Designing an antibody Fv against a bacterial DUF4440 protein

The site on this bacterial DUF4440 domain-containing protein poses a problem of mixed chemistry. Acidic and basic side chains lie close together, among small hydrophobic patches and exposed backbone, so a group that suits one target residue may be at odds with its neighbour. All structures and outcomes described here are predicted by a model, and none has been measured in an experiment.

Target sequence: MNSDHDILTALNRDYINSVQTCDVKRFDEILAPDFYCSNPDRSLVDRAGFLKQTARPIAIRNLKAEDVLIRIIGDAAIIHARTSYVMPDGSAGGGRYTDVWAKIGGQWLAVSAHVTR

Starting Fv: VH: EVQLVESGGGLVQPGGSLRLSCAASGFTVSTYHIHWVRQAPGKGLEWVAAILAEYDIIYYADSVKGRFTISADTSKNTAYLQMNSLRAEDTAVYYCSRTKLLRGSDVWGQGTLVTVSS VL: DIQMTQSPSSLSASVGDRVTITCRASQDTHKPVAWYQQKPGKAPKLLIYSNDKLQSGVPSRFSGSRSGTDFTLTISSLQPEDFATYYCQQYGNGPGTFGQGTKVEIK

Structure prediction before any mutation:
Amino acid sequence: MNSDHDILTALNRDYINSVQTCDVKRFDEILAPDFYCSNPDRSLVDRAGFLKQTARPIAIRNLKAEDVLIRIIGDAAIIHARTSYVMPDGSAGGGRYTDVWAKIGGQWLAVSAHVTR
Amino acid sequence: EVQLVESGGGLVQPGGSLRLSCAASGFTVSTYHIHWVRQAPGKGLEWVAAILAEYDIIYYADSVKGRFTISADTSKNTAYLQMNSLRAEDTAVYYCSRTKLLRGSDVWGQGTLVTVSS
Amino acid sequence: DIQMTQSPSSLSASVGDRVTITCRASQDTHKPVAWYQQKPGKAPKLLIYSNDKLQSGVPSRFSGSRSGTDFTLTISSLQPEDFATYYCQQYGNGPGTFGQGTKVEIK
């Protein structure tokens, strides 16, 4: 039986891989109905908006999450991480995210994402 | 009134094809997950396929992958199930249903019978 | 893939009885379960979603619960209109796995 920490570790990996691969289907499985994402450009998108932005081709390569810190607070969890990736021109890029997950009906689902650069 | 109506069932020989329709009224089909669920005579329910047409997100049961195609036409507010290479074990009443984000199937059609027999 | 095993496969009961139907998942996927009622010749009707949430318009004598991989539907006092077949389903936004069904018959 996997602990909640193990489950959230795998979900965080799936989240990042799904961003890199434009995997809208995986996000349809792991995003809560009331999911919102705060984008680096100061926009706030809901679940529908996030699925649309995920569907667009991504130009960055080798997206990774580093320094991952998972904090479990009852039925909520907060994931802090740093990102690194390669820009189309070959230069290094990166940022940071803080994502909130909730355990709903026994299932961990993403409820909020906040991305800075 | 929220409603789903299936059509297109009938008798077909093994190896044949049929297209089922699931016409929606009272809501926009493309913004919900629309499911096909079948029930063989005297048997239980079996999930078959689903579509969220707004984002072209499609799921299939392993038993139908490569033979069945789910689609939607938003201008007609209708989902479809194209069934090819039909087998005797595909004989069932086919229901369409909808779900909204982590809720179960709250609206079902009346079902349409598909019989695959020589 | 997971299997949902319902028990019992059938039962006989009288009006007023407390009825309990159990569904066991073959592994813990952490996905929610829904319960459906189906009468002969009719489409399934949603009773319970997210393990224990009562669907709008469903009588409060129906309740659901979860303990690990065991999911339970309870009818606290069986009524004449409750004689039907009941299905559990472990579901997400796409795929779902139904149990084989439990037929509740008049005694």

Binder residues carry H: for the heavy chain or L: for the light chain, and target residues have no prefix. Numbering is sequential along each chain.

At the start, H:H33 and H:Y59 hydrogen-bond to D28, H:I57 lies against V24, K25 and D28, and H:Y55 reaches A48, L51 and K52. H:L101 and H:L102 cover P33, while the light chain touches I7, D28 and the stretch from G105 to Q107. Each step alters the running best and is compared with it.

1. What does L:G94V do in CDR-L3? Computed binding goes up, and the variant becomes the running best. Neither glycine nor valine makes steady contact with the target here, but elsewhere H:L102 gains packing against I104 and L:N93 against E29. Valine restricts the backbone more than glycine does, so the benefit may come indirectly, through the shape of the loop.

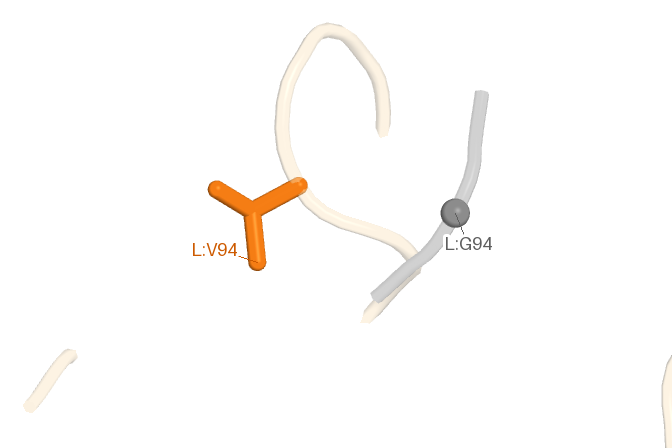
L:G94V is shown with the old binder laid onto the new pose, the old residue gray and the new one orange, and no target residue (blue in other close-ups) near enough to draw. Only one of the repeated predictions is pictured each time, with dashes for its possible hydrogen bonds; only those that persist from model to model count as bonds in the text.

2. How does the design respond to H:Y55E in CDR-H2? It is predicted to bind far worse, and the substitution is dropped. The tyrosine hydrogen-bonds to the backbone of A48 and rests on L51, whereas the glutamate variant cannot be placed reliably on the target. Plausibly, a carboxylate that cannot donate a hydrogen bond is a poor match for exposed backbone beside a hydrophobic side chain.

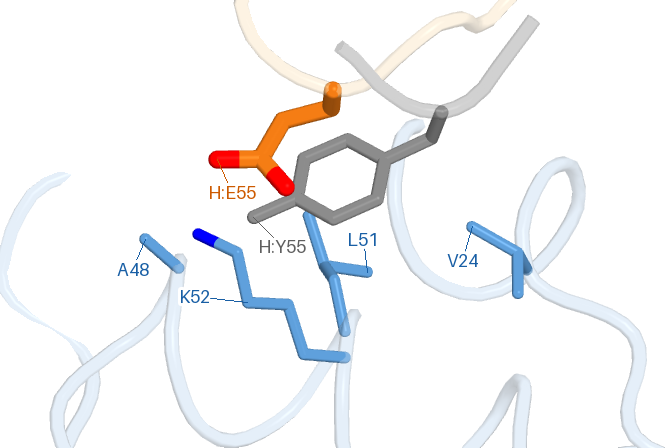
H:Y55E is shown with target residues V24, A48, L51 and K52.

3. What about H:Y55N at the same position? The modelled interface improves, and asparagine is carried forward. It keeps both the hydrogen bond to the A48 backbone and the packing against L51, although H:Y59 loses contact with E29. A neutral amide can donate a hydrogen bond much as the tyrosine hydroxyl can, but the contacts do not explain why it does better.

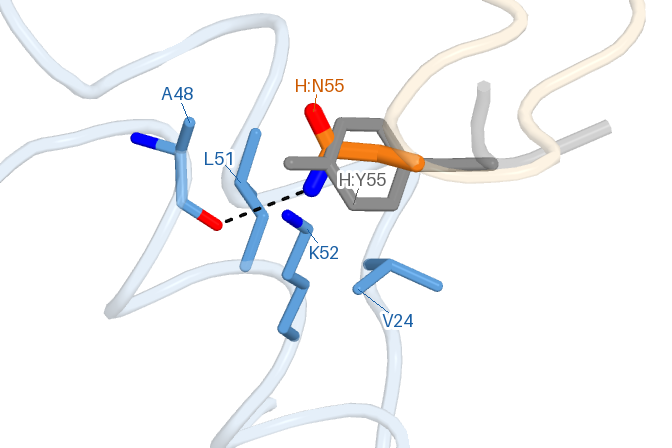
H:Y55N is shown with target residues V24, A48, L51 and K52.

4. What follows from H:L52R, also in CDR-H2? Computed binding goes down sharply, so leucine stays. The leucine only grazes D28, R47 and L51, while arginine brings a positive charge close to R47. Repulsion is the likely cost, and a new contact between L:D28 and M1 does not make up for the change.

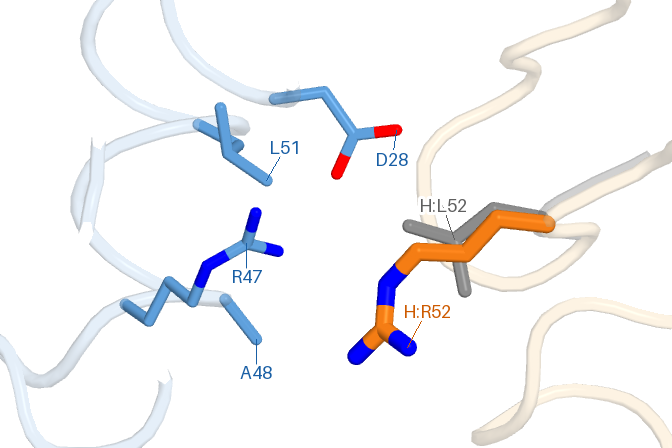
H:L52R appears beside target residues D28, R47, A48 and L51.

5. What happens when H:V29I, H:L101K, H:S105A and L:N93R are made together? Predicted binding is improved, and all four enter the running best. In CDR-H3, H:L101 packs against P33 and R47; the lysine that replaces it lies along E29, P33 and L109 and hydrogen-bonds to the E29 backbone. Lysine may suit this spot because it combines a hydrocarbon stem with a donor at its tip. In CDR-L3, packing by L:N93 against E29 dwindles to a glancing touch with arginine, and elsewhere L:K31 gains contact with Q107. Positions H:29 in CDR-H1 and H:105 in CDR-H3 have no steady contact before or after. No single substitution can be given the credit.

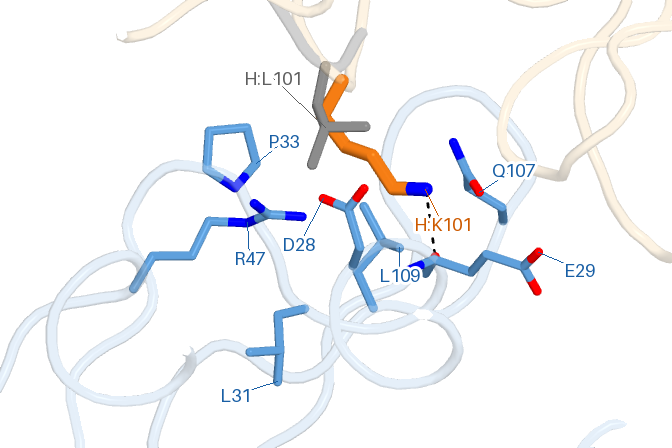
H:L101K is shown among target residues D28, E29, L31, P33, R47, Q107 and L109.

6. How does H:H33R in CDR-H1 affect the complex? The modelled interface deteriorates greatly, and histidine is retained. Arginine turns the hydrogen bond with D28 into a salt bridge, but it also comes close to R47. Packing is lost between H:I57 and K25, L:H30 and I7, and L:K31 and Q107. As in step 4, an arginine near R47 seems costly, here even with an acidic partner available.

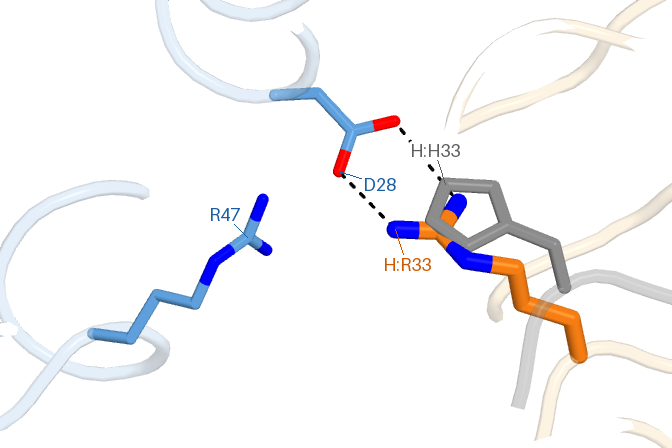
H:H33R is drawn with target residues D28 and R47.

7. What is the effect of L:S50G in CDR-L2? Predicted binding is reduced, leaving the running best as it is. Serine sits against G105 in a target loop, and glycine makes no lasting contact. The loss of that small piece of packing probably matters, and added flexibility may contribute.

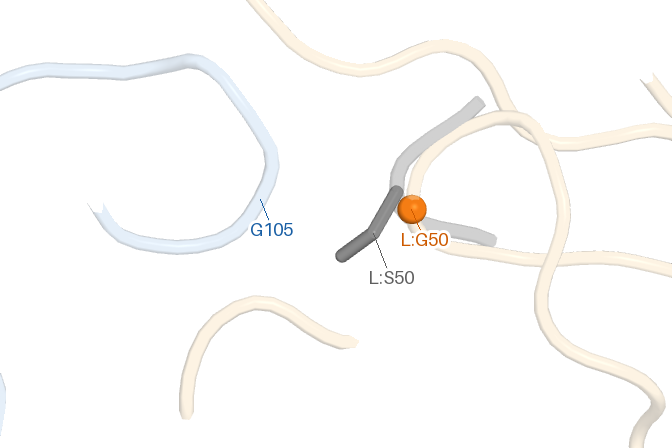
L:S50G is shown next to target residue G105.

8. How does the combination of H:I57L, H:Y59F, L:D28N and L:R93S fare? Computed binding goes down steeply, and none of the four is kept. Beforehand, H:I57 in CDR-H2 packs against V24, K25 and D28, and nearby H:Y59 lies on K25 and hydrogen-bonds to D28. L:D28 in CDR-L1 merely brushes M1, as L:R93 in CDR-L3 does E29. The variant has no dependable binding geometry from which to read new contacts. Phenylalanine lacks the hydroxyl that can bond to D28, which makes it a suspect, but the effects cannot be separated.

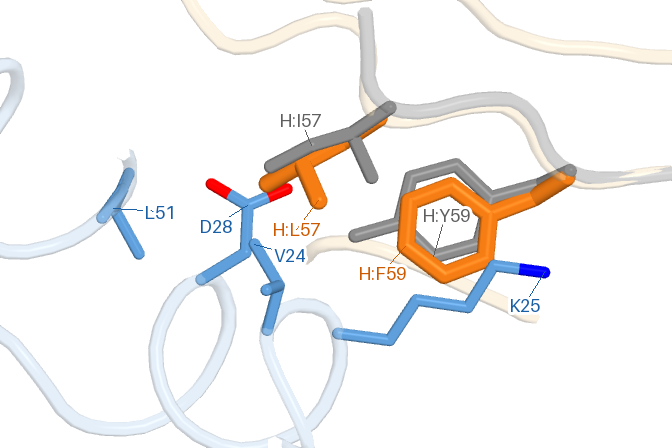
H:I57L and H:Y59F are shown with target residues V24, K25, D28 and L51, with the variant laid onto the earlier design's pose.

9. What does L:S50T do in CDR-L2? This variant is predicted to bind worse, so serine remains. Threonine only skims I104 and G105, where serine packs against G105, although L:N51 gains a hydrogen bond to the G105 backbone. Taken with step 7, this suggests a narrow size preference, with glycine too small to reach and branched threonine fitting less neatly.

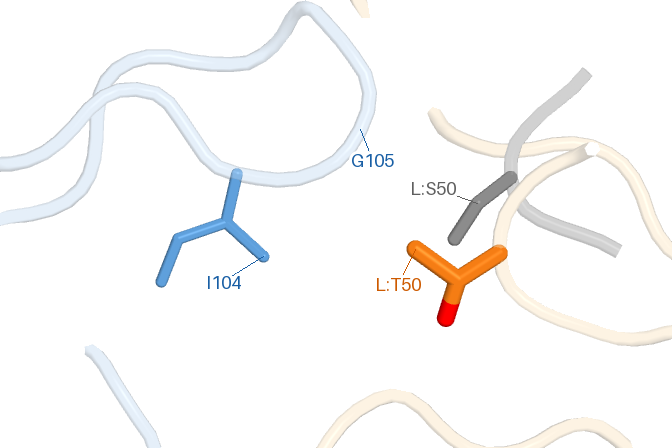
L:S50T appears with target residues I104 and G105.

10. What comes of H:N55Y, which restores the starting residue in CDR-H2? Predicted binding is greatly reduced, and asparagine stays. It bonds to the A48 backbone and touches L51, while the tyrosine variant settles into no trustworthy pose. Tyrosine makes those same contacts in earlier designs, so they do not explain the size of the drop. The substitutions from step 5 may leave the complex less able to accommodate the ring.

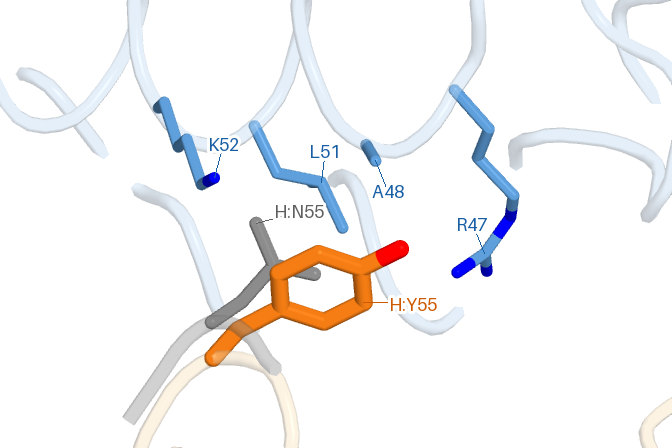
H:N55Y is shown with target residues R47, A48, L51 and K52.

11. How does H:L102Y in CDR-H3 compare with the running best? The modelled interface deteriorates, and the substitution is set aside. Leucine packs against P33 and I104; tyrosine keeps both and adds L109. The contacts alone do not account for the result, though a bulkier ring with a polar hydroxyl may suit this hydrophobic patch less well.

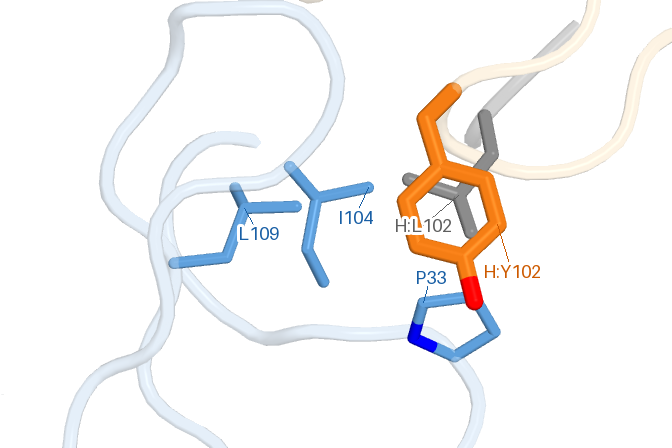
H:L102Y is drawn with target residues P33, I104 and L109.

12. And what of H:K101F, one position earlier? The design is predicted to bind much worse, so lysine is kept. Phenylalanine still touches P33 and L109, but it loses both the packing against E29 and the hydrogen bond to its backbone. This suggests that the lysine's polar tip matters and that hydrophobic packing alone does not replace it.

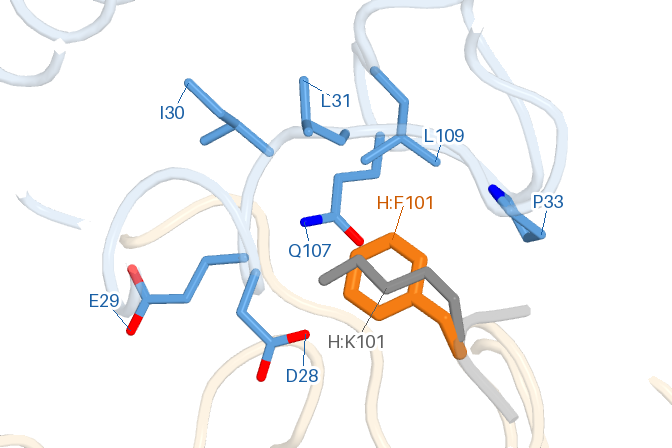
H:K101F is shown among target residues D28, E29, I30, L31, P33, Q107 and L109.

13. What does L:K31S bring about in CDR-L1? Computed binding goes up, and serine joins the running best. The lysine hydrogen-bonds to the E29 backbone and to Q107, which it also packs against, whereas serine has no steady contact. Meanwhile L:D28 gains packing against M1 and hydrogen bonding with N2 through backbone groups, and H:I57 loses contact with K25. Removing the long side chain may let the loop settle against the target's N-terminus, a trade that appears to be favorable.

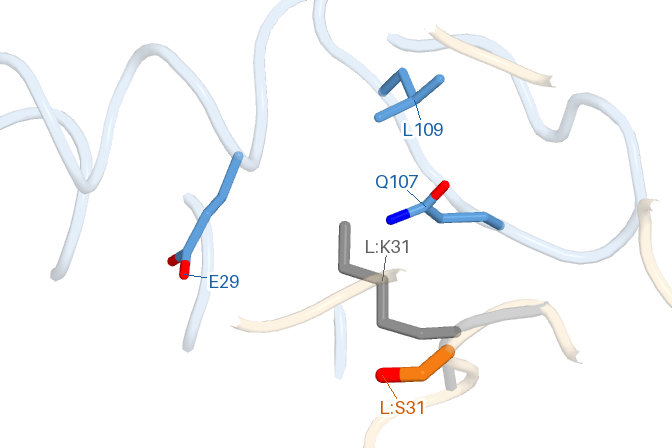
L:K31S appears with target residues E29, Q107 and L109.

14. What is the result of H:Y59D in CDR-H2? Predicted binding is reduced by a wide margin, and tyrosine is retained. Its ring lies on K25 and it hydrogen-bonds to D28, while the aspartate variant cannot be positioned with confidence. Aspartate removes both ring and donor and would probably put a negative charge near D28, any of which could contribute.

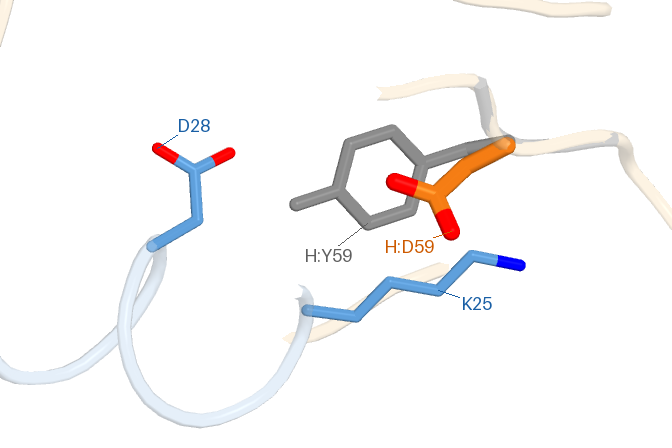
H:Y59D is shown with target residues K25 and D28, with the variant laid onto the earlier design's pose.

The best design overall is the one from step 13, carrying H:V29I, H:Y55N, H:L101K, H:S105A, L:K31S, L:N93R and L:G94V. It is predicted to bind far better than the starting Fv, and its interface is modelled with confidence.

Final Fv: VH: EVQLVESGGGLVQPGGSLRLSCAASGFTISTYHIHWVRQAPGKGLEWVAAILAENDIIYYADSVKGRFTISADTSKNTAYLQMNSLRAEDTAVYYCSRTKKLRGADVWGQGTLVTVSS VL: DIQMTQSPSSLSASVGDRVTITCRASQDTHSPVAWYQQKPGKAPKLLIYSNDKLQSGVPSRFSGSRSGTDFTLTISSLQPEDFATYYCQQYGRVPGTFGQGTKVEIK

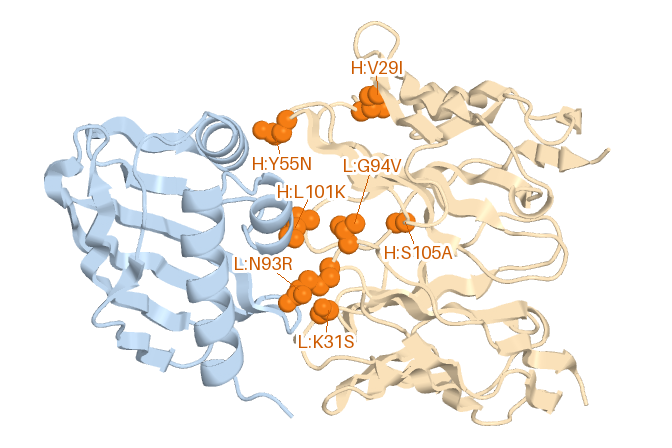
The whole final complex is shown with the target pale blue, the binder pale orange and the side chains that differ from the start as orange spheres.

The predictions favor a binder that meets D28 with the hydrogen-bonding rings of H:H33 and H:Y59, supported by H:I57 against V24 and D28 and by the backbone of H:I58 bonding to K25. At H:55 they favor a compact, neutral amide that bonds to the A48 backbone and touches L51. Over P33 and L109, the preferred pair is lysine at H:101, which reaches the backbone of D28 and E29, and leucine at H:102, which also covers I104. In the light chain they favor serine at L:50 against G105, valine at L:94, which ends up against E29, and a small residue at L:31, with L:D28 and L:H30 engaging the N-terminal region.

The predictions disfavor acidic residues at H:55 and H:59, the aromatic rings tried at H:101 and H:102, a return to tyrosine at H:55, and arginine at H:33 or H:52, close to R47. Like charges are not excluded everywhere, since the final model has H:K101 near R47, L:R93 near R26 and L:R66 near K103. A charge is best judged together with the packing and hydrogen bonds that come with it.